Sequence edits to a minibinder directed at a Bacillota glucokinase

The target is glucokinase from Bacillota: MIITFDIGGTSIKYGLIDEKKSELTFVERGEVDTDAKVIKGPGILKKVESIIQENQKTYEIKGIAISTAGMVDAQKGSIIYANENIPEYTGMGLKDYYERVFGIPCWMENDVNAAALGEAVFGAAKGAQSALMLTIGTGVGGALIIDEQVYHGYSGSAGEIGYMWLNGKHFENTGSTTALVHYVEEKTSQKGLNGKIIFERAKQGDLMCVEAIDVLCRNIIQGISNCVCLFNPQVVVLGGGIMAQKEYLEPIMQKYMQKFLNEEMYRNTTLKFATLQNQAGMAGAYAYWRKQEL

The starting binder has 87 residues: SIYDDENWYGDDDNPELDAEAEERGFDPRQAAGLTPEKVRAILAQTAAAIQAVRDSDDPDSEASQERIEILQVHAQPLERVLAFLLA

The two are predicted to dock like this:
Amino acid sequence: MIITFDIGGTSIKYGLIDEKKSELTFVERGEVDTDAKVIKGPGILKKVESIIQENQKTYEIKGIAISTAGMVDAQKGSIIYANENIPEYTGMGLKDYYERVFGIPCWMENDVNAAALGEAVFGAAKGAQSALMLTIGTGVGGALIIDEQVYHGYSGSAGEIGYMWLNGKHFENTGSTTALVHYVEEKTSQKGLNGKIIFERAKQGDLMCVEAIDVLCRNIIQGISNCVCLFNPQVVVLGGGIMAQKEYLEPIMQKYMQKFLNEEMYRNTTLKFATLQNQAGMAGAYAYWRKQEL
Amino acid sequence: SIYDDENWYGDDDNPELDAEAEERGFDPRQAAGLTPEKVRAILAQTAAAIQAVRDSDDPDSEASQERIEILQVHAQPLERVLAFLLA
Repeated sequence: MIITFDIGGTSIKYGLIDEKKSELTFVERGEVDTDAKVIKGPGILKKVESIIQENQKTYEIKGIAISTAGMVDAQKGSIIYANENIPEYTGMGLKDYYERVFGIPCWMENDVNAAALGEAVFGAAKGAQSALMLTIGTGVGGALIIDEQVYHGYSGSAGEIGYMWLNGKHFENTGSTTALVHYVEEKTSQKGLNGKIIFERAKQGDLMCVEAIDVLCRNIIQGISNCVCLFNPQVVVLGGGIMAQKEYLEPIMQKYMQKFLNEEMYRNTTLKFATLQNQAGMAGAYAYWRKQEL
Repeated sequence: SIYDDENWYGDDDNPELDAEAEERGFDPRQAAGLTPEKVRAILAQTAAAIQAVRDSDDPDSEASQERIEILQVHAQPLERVLAFLLA
């Protein structure tokens, strides 16, 4: 069994994967609160350790695969930088710690990179020679996958597409779920909205919410068109909680794909919605672990 | 997780429902919270909004044509939703 983790600021997901199966096979899954503000980086390290120890009572664990929030040095298995959402996480060497404690190989990746790798190996971009994943949430994340491997860039910052300039702002300030919420709250002078409320209203005939979602899709595809000019991926995968609305979003997204890509790029770029959802980070962490060890 | 965003909700994917939607050629979840009467009202409202743009001072402008297109894309799946609800 390979134990996998998806460490976020609010929750830690884990799962045990049967590495003897060719297809992605979870035999156990669980979730706990991260409690990051109280227990901090060192507490998270120990919480993960306790989960491994508990599962060792039932399973022979041969590897540890970690997807985590923060900037990750995937080769060293350490946190380059983490923000205030996970205090005291910056600089932690998770790979070396768990390999010392458990005597088994540990590999780790950034959560966006892991999710993209999971989709490329097991999910929506399976079989593609190259893929770009966008994650649409509070901000905009991105990852570049070439030949089933993450392209990290020189400093580990490849895929930081939220910082691209578009229409006088950073892309993530126009192409995120946060941007959608702000757009509607400004237009209506309402507070306490979220993406779920906005999509429910659009589906019930609120034409202002219909327009707001169209503006979001336009902004996302403008960002994608710039990335296609630089990377020319075979597949673009859209992820993030908002993509649960894929039946609503897909016709709008395809409309803008045709408008913004030149004819050659449009014919040769496939847009897909992520399929692994909450398992994507764990699947990608396992894919990375497998690449390093098998 | 990239899916644990407080500015977003997400109903988790359901592979069985995704497979059923593909088999049917229509996702029943698109009809959730709707009745035939509500869908007809939304279609009527959308048609009226399109007509208001066509009756405006500059219906052929880029902005007017974009608005008509947005409203048409909004309306397009609702006819299939109505057919599903009436079946």

The site has two broad regions. The binder's N-terminal loop lies across one, with I2 against target D111, V112 and T135, Y3 and W8 beside target G241, and D4 paired with target K13. A later loop and the binder's second and third helices cover the other, a largely helical surface that includes target Q204, L207, E247 and K259. All structures here are modelled, and every effect on binding comes from a calculation rather than an experiment. Each candidate is made from, and compared with, the working design, meaning the best so far.

1. The first candidate combines Q30E in a loop with V73T in helix 3, and is predicted to weaken binding. Binder Q30 originally rests on target E247, and V73 on target P251 and I252. The edits bring an acid near an acid and a hydroxyl into a nonpolar contact, but the candidate cannot be placed reliably, so neither is an established cause.

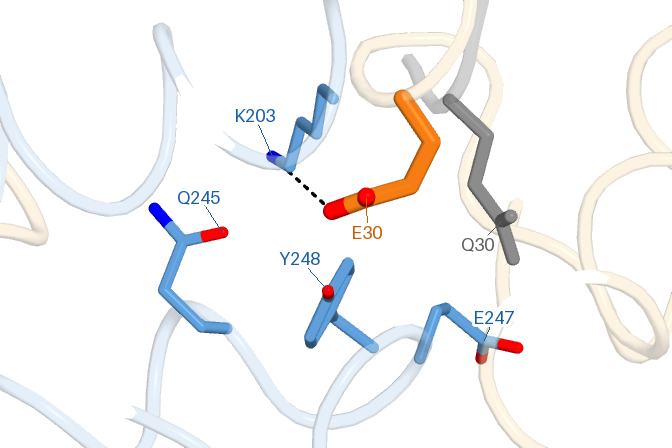
Binder edit Q30E near target K203, Q245, E247 and Y248, with the old side chain gray, the new one orange and target residues blue. Each close-up shows one of several predicted models, with close polar atoms joined by dashes; the text counts only contacts that most of the models share.

2. With Y9Q in the N-terminal loop and K38W in helix 2, the modelled interface deteriorates sharply. Binder Y9 lies against target G195 and K196 and hydrogen-bonds to Q245, whereas binder K38 only grazes target Q204. Losing the ring or adding bulk at the periphery could each be costly; the new pose is too uncertain to tell.

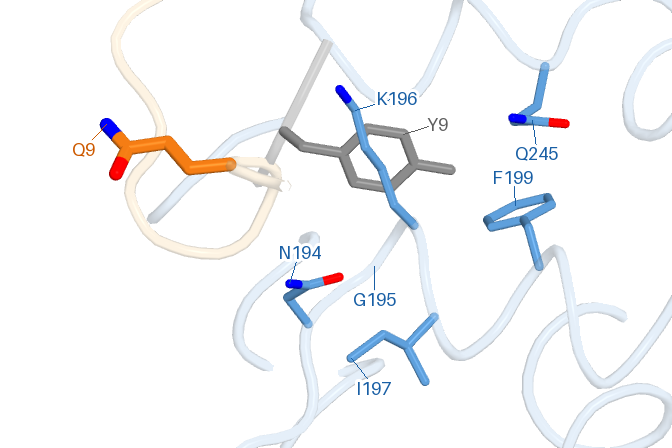
Binder edit Y9Q near target G195, K196 and Q245.

3. Pairing the loop edit D27A with K38H gives a candidate much less likely to bind, by the model. Alanine shortens a side chain that meets target E247, and histidine removes most of the positive charge near target Q204. No dependable structure emerges, and these modest original contacts do not explain so large a loss.

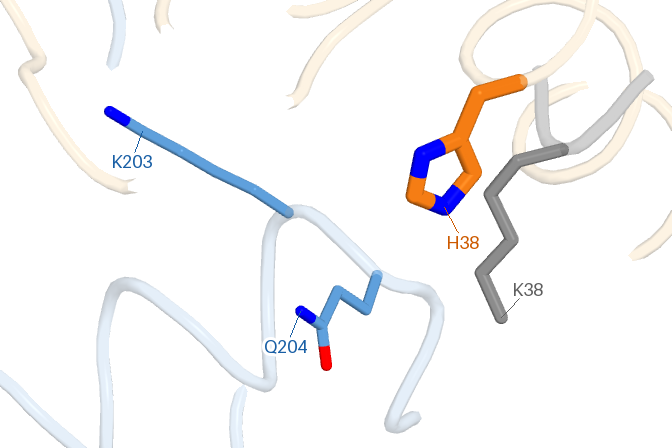
Binder edit K38H near target K203 and Q204.

4. Y9Q returns alongside I70K in helix 3, and predicted binding weakens greatly. Binder I70 touches target D214, where a lysine could in principle form a salt bridge, but the model settles on no clear pose. Two setbacks involving Y9Q suggest that the tyrosine matters, although neither isolates it.

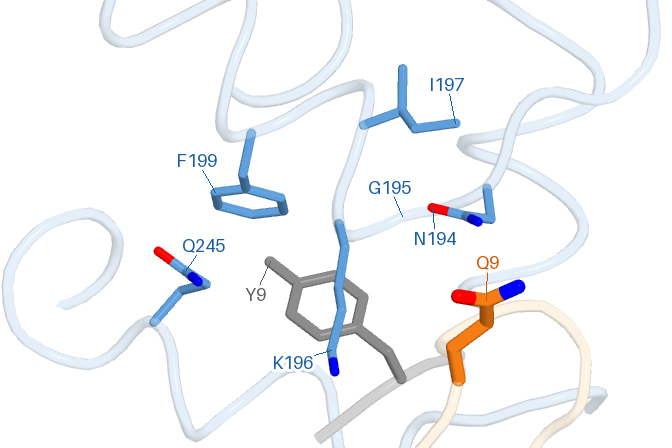
Binder edit Y9Q beside target G195, K196, F199 and Q245.

5. The loop edits N7S and Q30E together make binding far less likely in the model. Binder N7 hydrogen-bonds to target T178, which the shorter serine may fail to reach, while position 30 again becomes acidic near target E247. Without a trustworthy pose, the explanation remains conjecture.

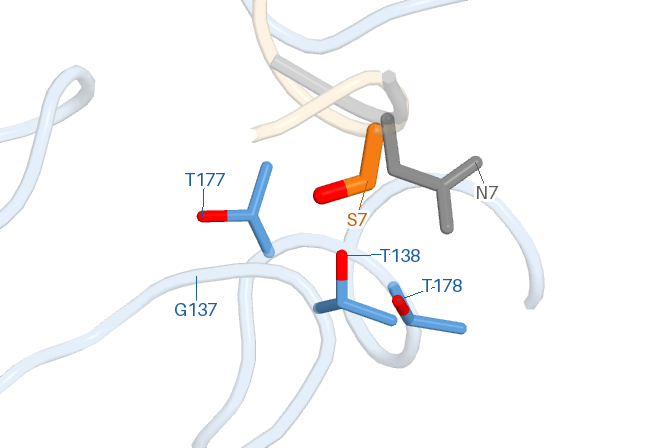
Binder edit N7S near target T138, T177 and T178.

6. Q45D in helix 2 and E69P in helix 3 are predicted to weaken binding severely. Binder Q45 hydrogen-bonds to the target G205 backbone and leans on L207; binder E69 contacts target K255 and forms a salt bridge with K259. The new arrangement is uncertain, but aspartate lacks glutamine's hydrogen-bond donor, and proline removes a charge and may distort the helix.

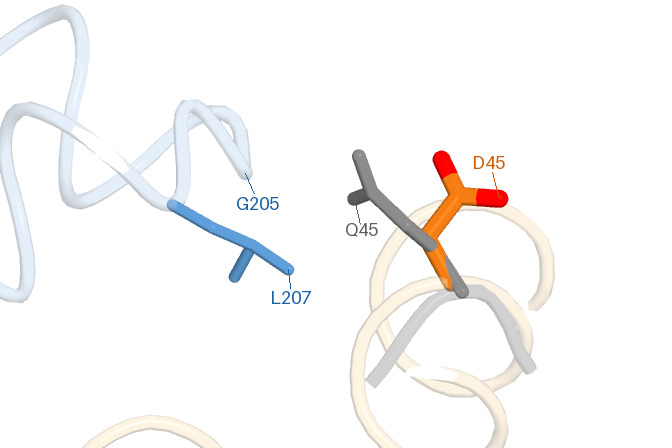
Binder edit Q45D, laid onto the earlier design's pose, near target G205 and L207.

7. With D12L in the N-terminal loop and I42V in helix 2, the modelled interface improves greatly. Binder D12 has no stable partner, whereas L12 reaches target A244, and the smaller V42 retains the contacts with target Q204 and G205. Elsewhere, binder W8 gains a contact with target K196 as Y9 loses one, and binder L34 and the Q30 backbone engage target K203. Added nonpolar contact, one less charge in an acidic loop, or a closer fit of helix 2 could be responsible. Both edits enter the working design.

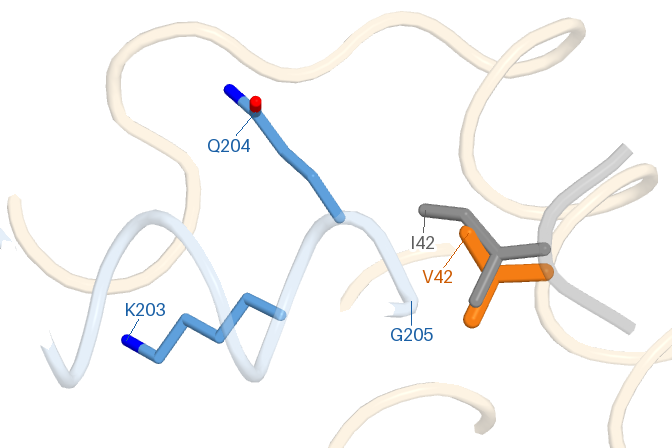
Binder edit I42V near target K203, Q204 and G205.

8. Two edits in helix 3, E69P and L71N, leave the candidate much less likely to bind, by the model. Proline cannot keep the salt bridge to target K259, and asparagine replaces a leucine that only brushes target L207. Damage to the helix is plausible, though no reliable pose is available to show it.

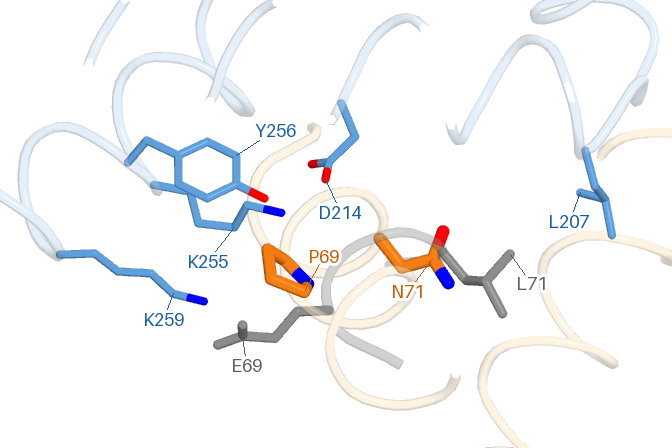
Binder edits E69P and L71N, laid onto the earlier design's pose, near target L207, K255 and K259.

9. The next candidate carries the loop edit W8Y with E69H, and its modelled interface deteriorates markedly. Binder W8 nestles among target G195, K196, G241, I242 and Q245. Tyrosine keeps these neighbors, adds A244, and hydrogen-bonds to Q245 and, backbone to backbone, to K196. Binder H69 touches target K255 but loses the salt bridge to K259. That lost charge pair or the smaller ring at position 8 may outweigh the added contacts.

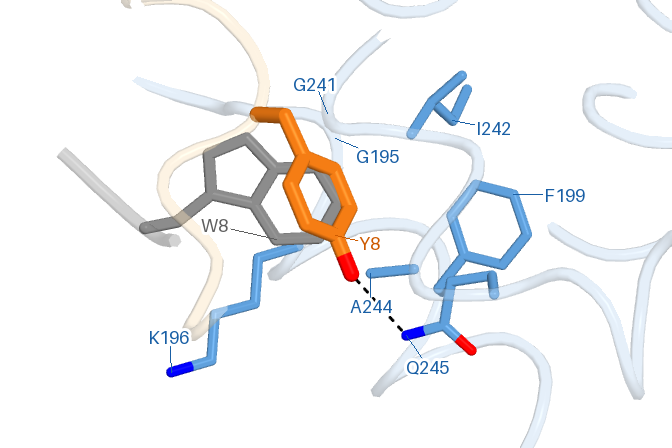
Binder edit W8Y, with the old binder laid onto the new pose, among target G195, K196, G241, I242 and Q245.

10. Q30E, now combined with P77F in helix 3, is predicted to strengthen binding. Binder position 30 exchanges hydrogen bonds to the target K203 side chain and A244 backbone for bonds to the backbone of K246, E247 and Y248. Backbone NH groups suit a carboxylate, which may offset the like charge of target E247. Binder P77 touches only target Y248, whereas F77 also covers K203 and E247. Binder E69 gains a salt bridge to target K255 as well. Since Q30E fares poorly in earlier combinations, its value may depend on context, or F77 may supply the gain. The working design takes both edits.

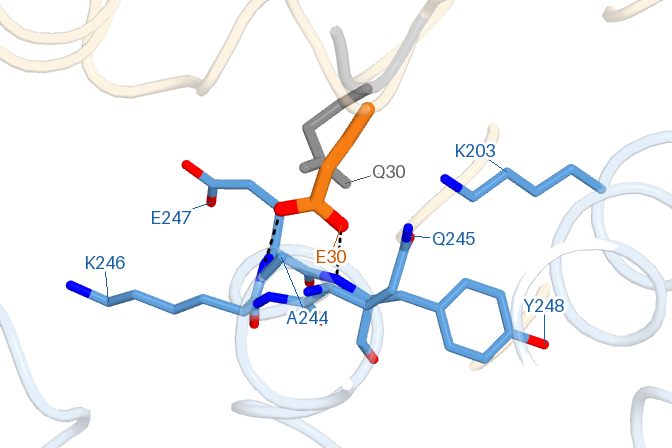
Binder edit Q30E near target K203, A244, K246, E247 and Y248.

11. The loop edits N7L and G33Y leave predicted binding essentially unchanged. Binder position 7 shifts from target T177 to K196, and position 33 loses its backbone hydrogen bond to target Q204. A salt bridge forms between binder R67 and target E211 as that between binder D4 and target K13 disappears, so gains and losses may cancel. Neither edit is kept.

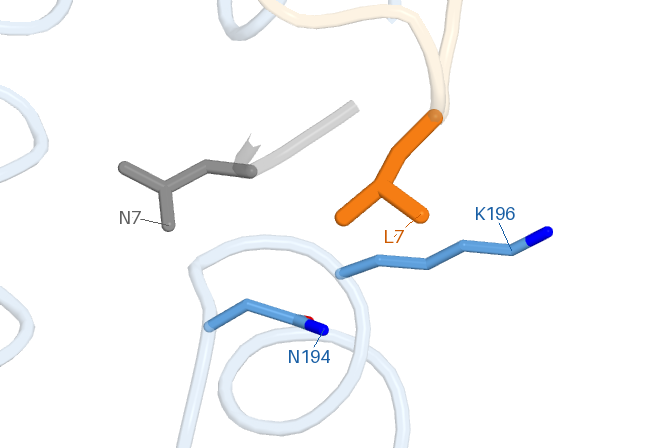
Binder edit N7L, with the old binder laid onto the new pose, near target N194 and K196.

12. I2A and L12G trim the N-terminal loop, and the candidate is about as likely to bind, by the model. Binder A2 keeps only target V112, and G12 loses target A244, while binder S1 and Y3 find new contacts that may compensate. This suggests that leucine's contact with A244 is not the main source of the gain in candidate 7. The working design stands.

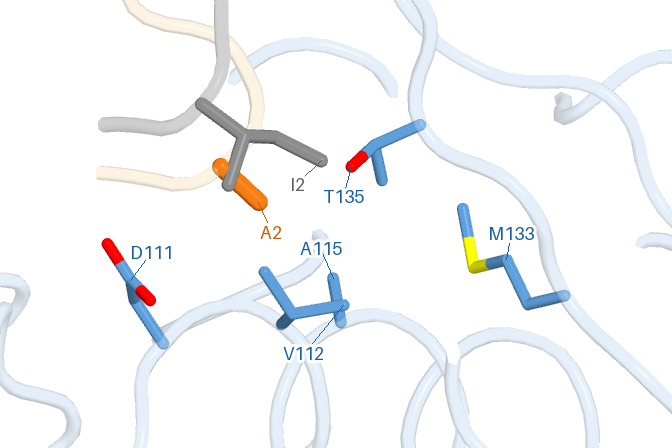
Binder edit I2A near target D111, V112, M133 and T135.

13. Under E30Q and F77W, the modelled interface deteriorates. Glutamine resumes its earlier hydrogen bonds and gives up those to the target backbone from K246 to Y248. Binder W77 keeps target K203 and Y248 but loses E247, which also loses its salt bridge with binder R80. The E30 and F77 pairing seems to fit this patch better, although the individual contributions remain unresolved.

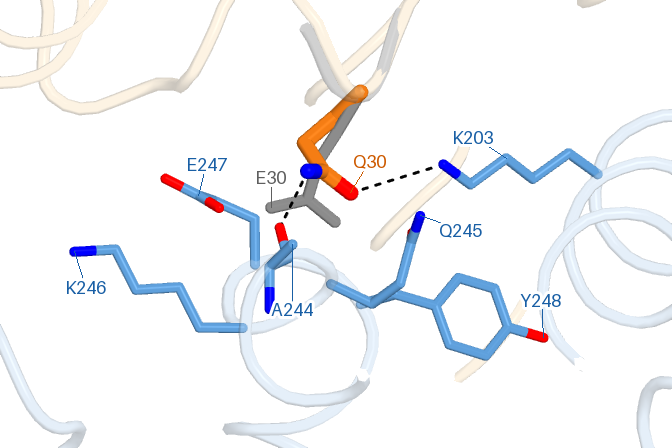
Binder edit E30Q near target K203, A244, K246, E247 and Y248.

14. The loop edits Y3H and E30Y are predicted to weaken binding substantially. Binder position 3 leaves target G240, G241, Q277 and N278 for D6, G8 and D111. Binder Y30 hydrogen-bonds to the target A244 backbone instead of K246 to Y248, and binder D4 loses its salt bridge. Either displaced set of contacts could account for the decline.

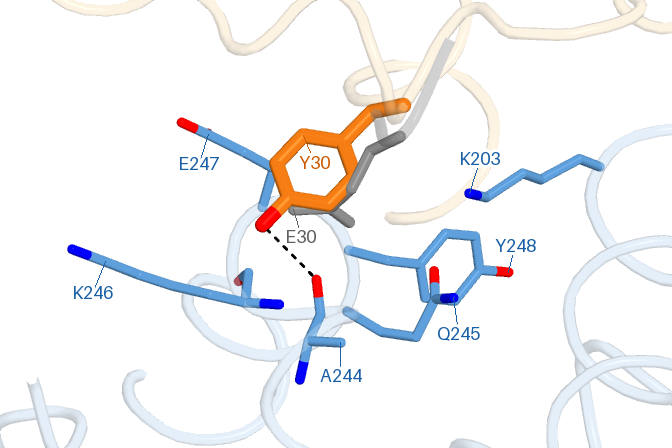
Binder edit E30Y near target A244, Q245, K246, E247 and Y248.

The best design overall is candidate 10, which carries D12L, Q30E, I42V and P77F: SIYDDENWYGDLDNPELDAEAEERGFDPREAAGLTPEKVRAVLAQTAAAIQAVRDSDDPDSEASQERIEILQVHAQFLERVLAFLLA

Its interface is confidently modelled, and it is predicted to be far more likely to bind than the starting design.

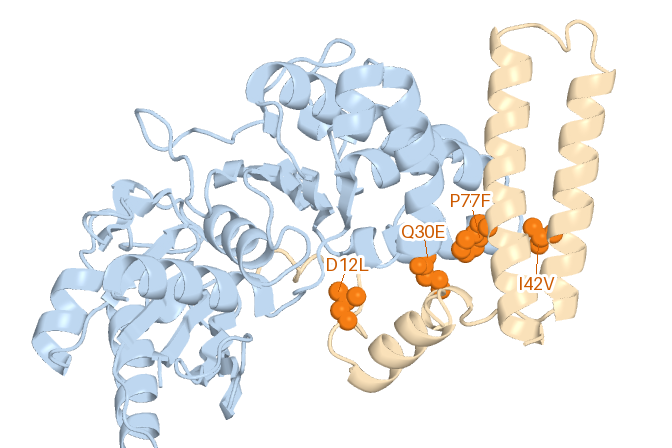
The whole final complex, with the target pale blue, the binder pale orange and side chains that differ from the start as orange spheres.

The predictions favor a binder that holds both regions of the site, though paired edits make each preference an inference. In the N-terminal loop, they favor aromatic side chains: Y3 beside target G240 and G241, and W8 and Y9 around target K196. At the second region, they favor E30, a carboxylate that accepts hydrogen bonds from the target backbone at K246 to Y248, together with the F77 ring against target K203, E247 and Y248. An acidic E69 suits target K255 and K259, and a compact V42 against target Q204 and G205 is favored in company with an uncharged position 12. Binder positions 2, 7 and 33 appear more tolerant. The predictions argue against proline or histidine at 69, aspartate at 45, tryptophan or histidine at 38, polar replacements for the aliphatic residues at 70, 71 and 73, and smaller substitutes for the aromatic residues at 3, 8 and 9.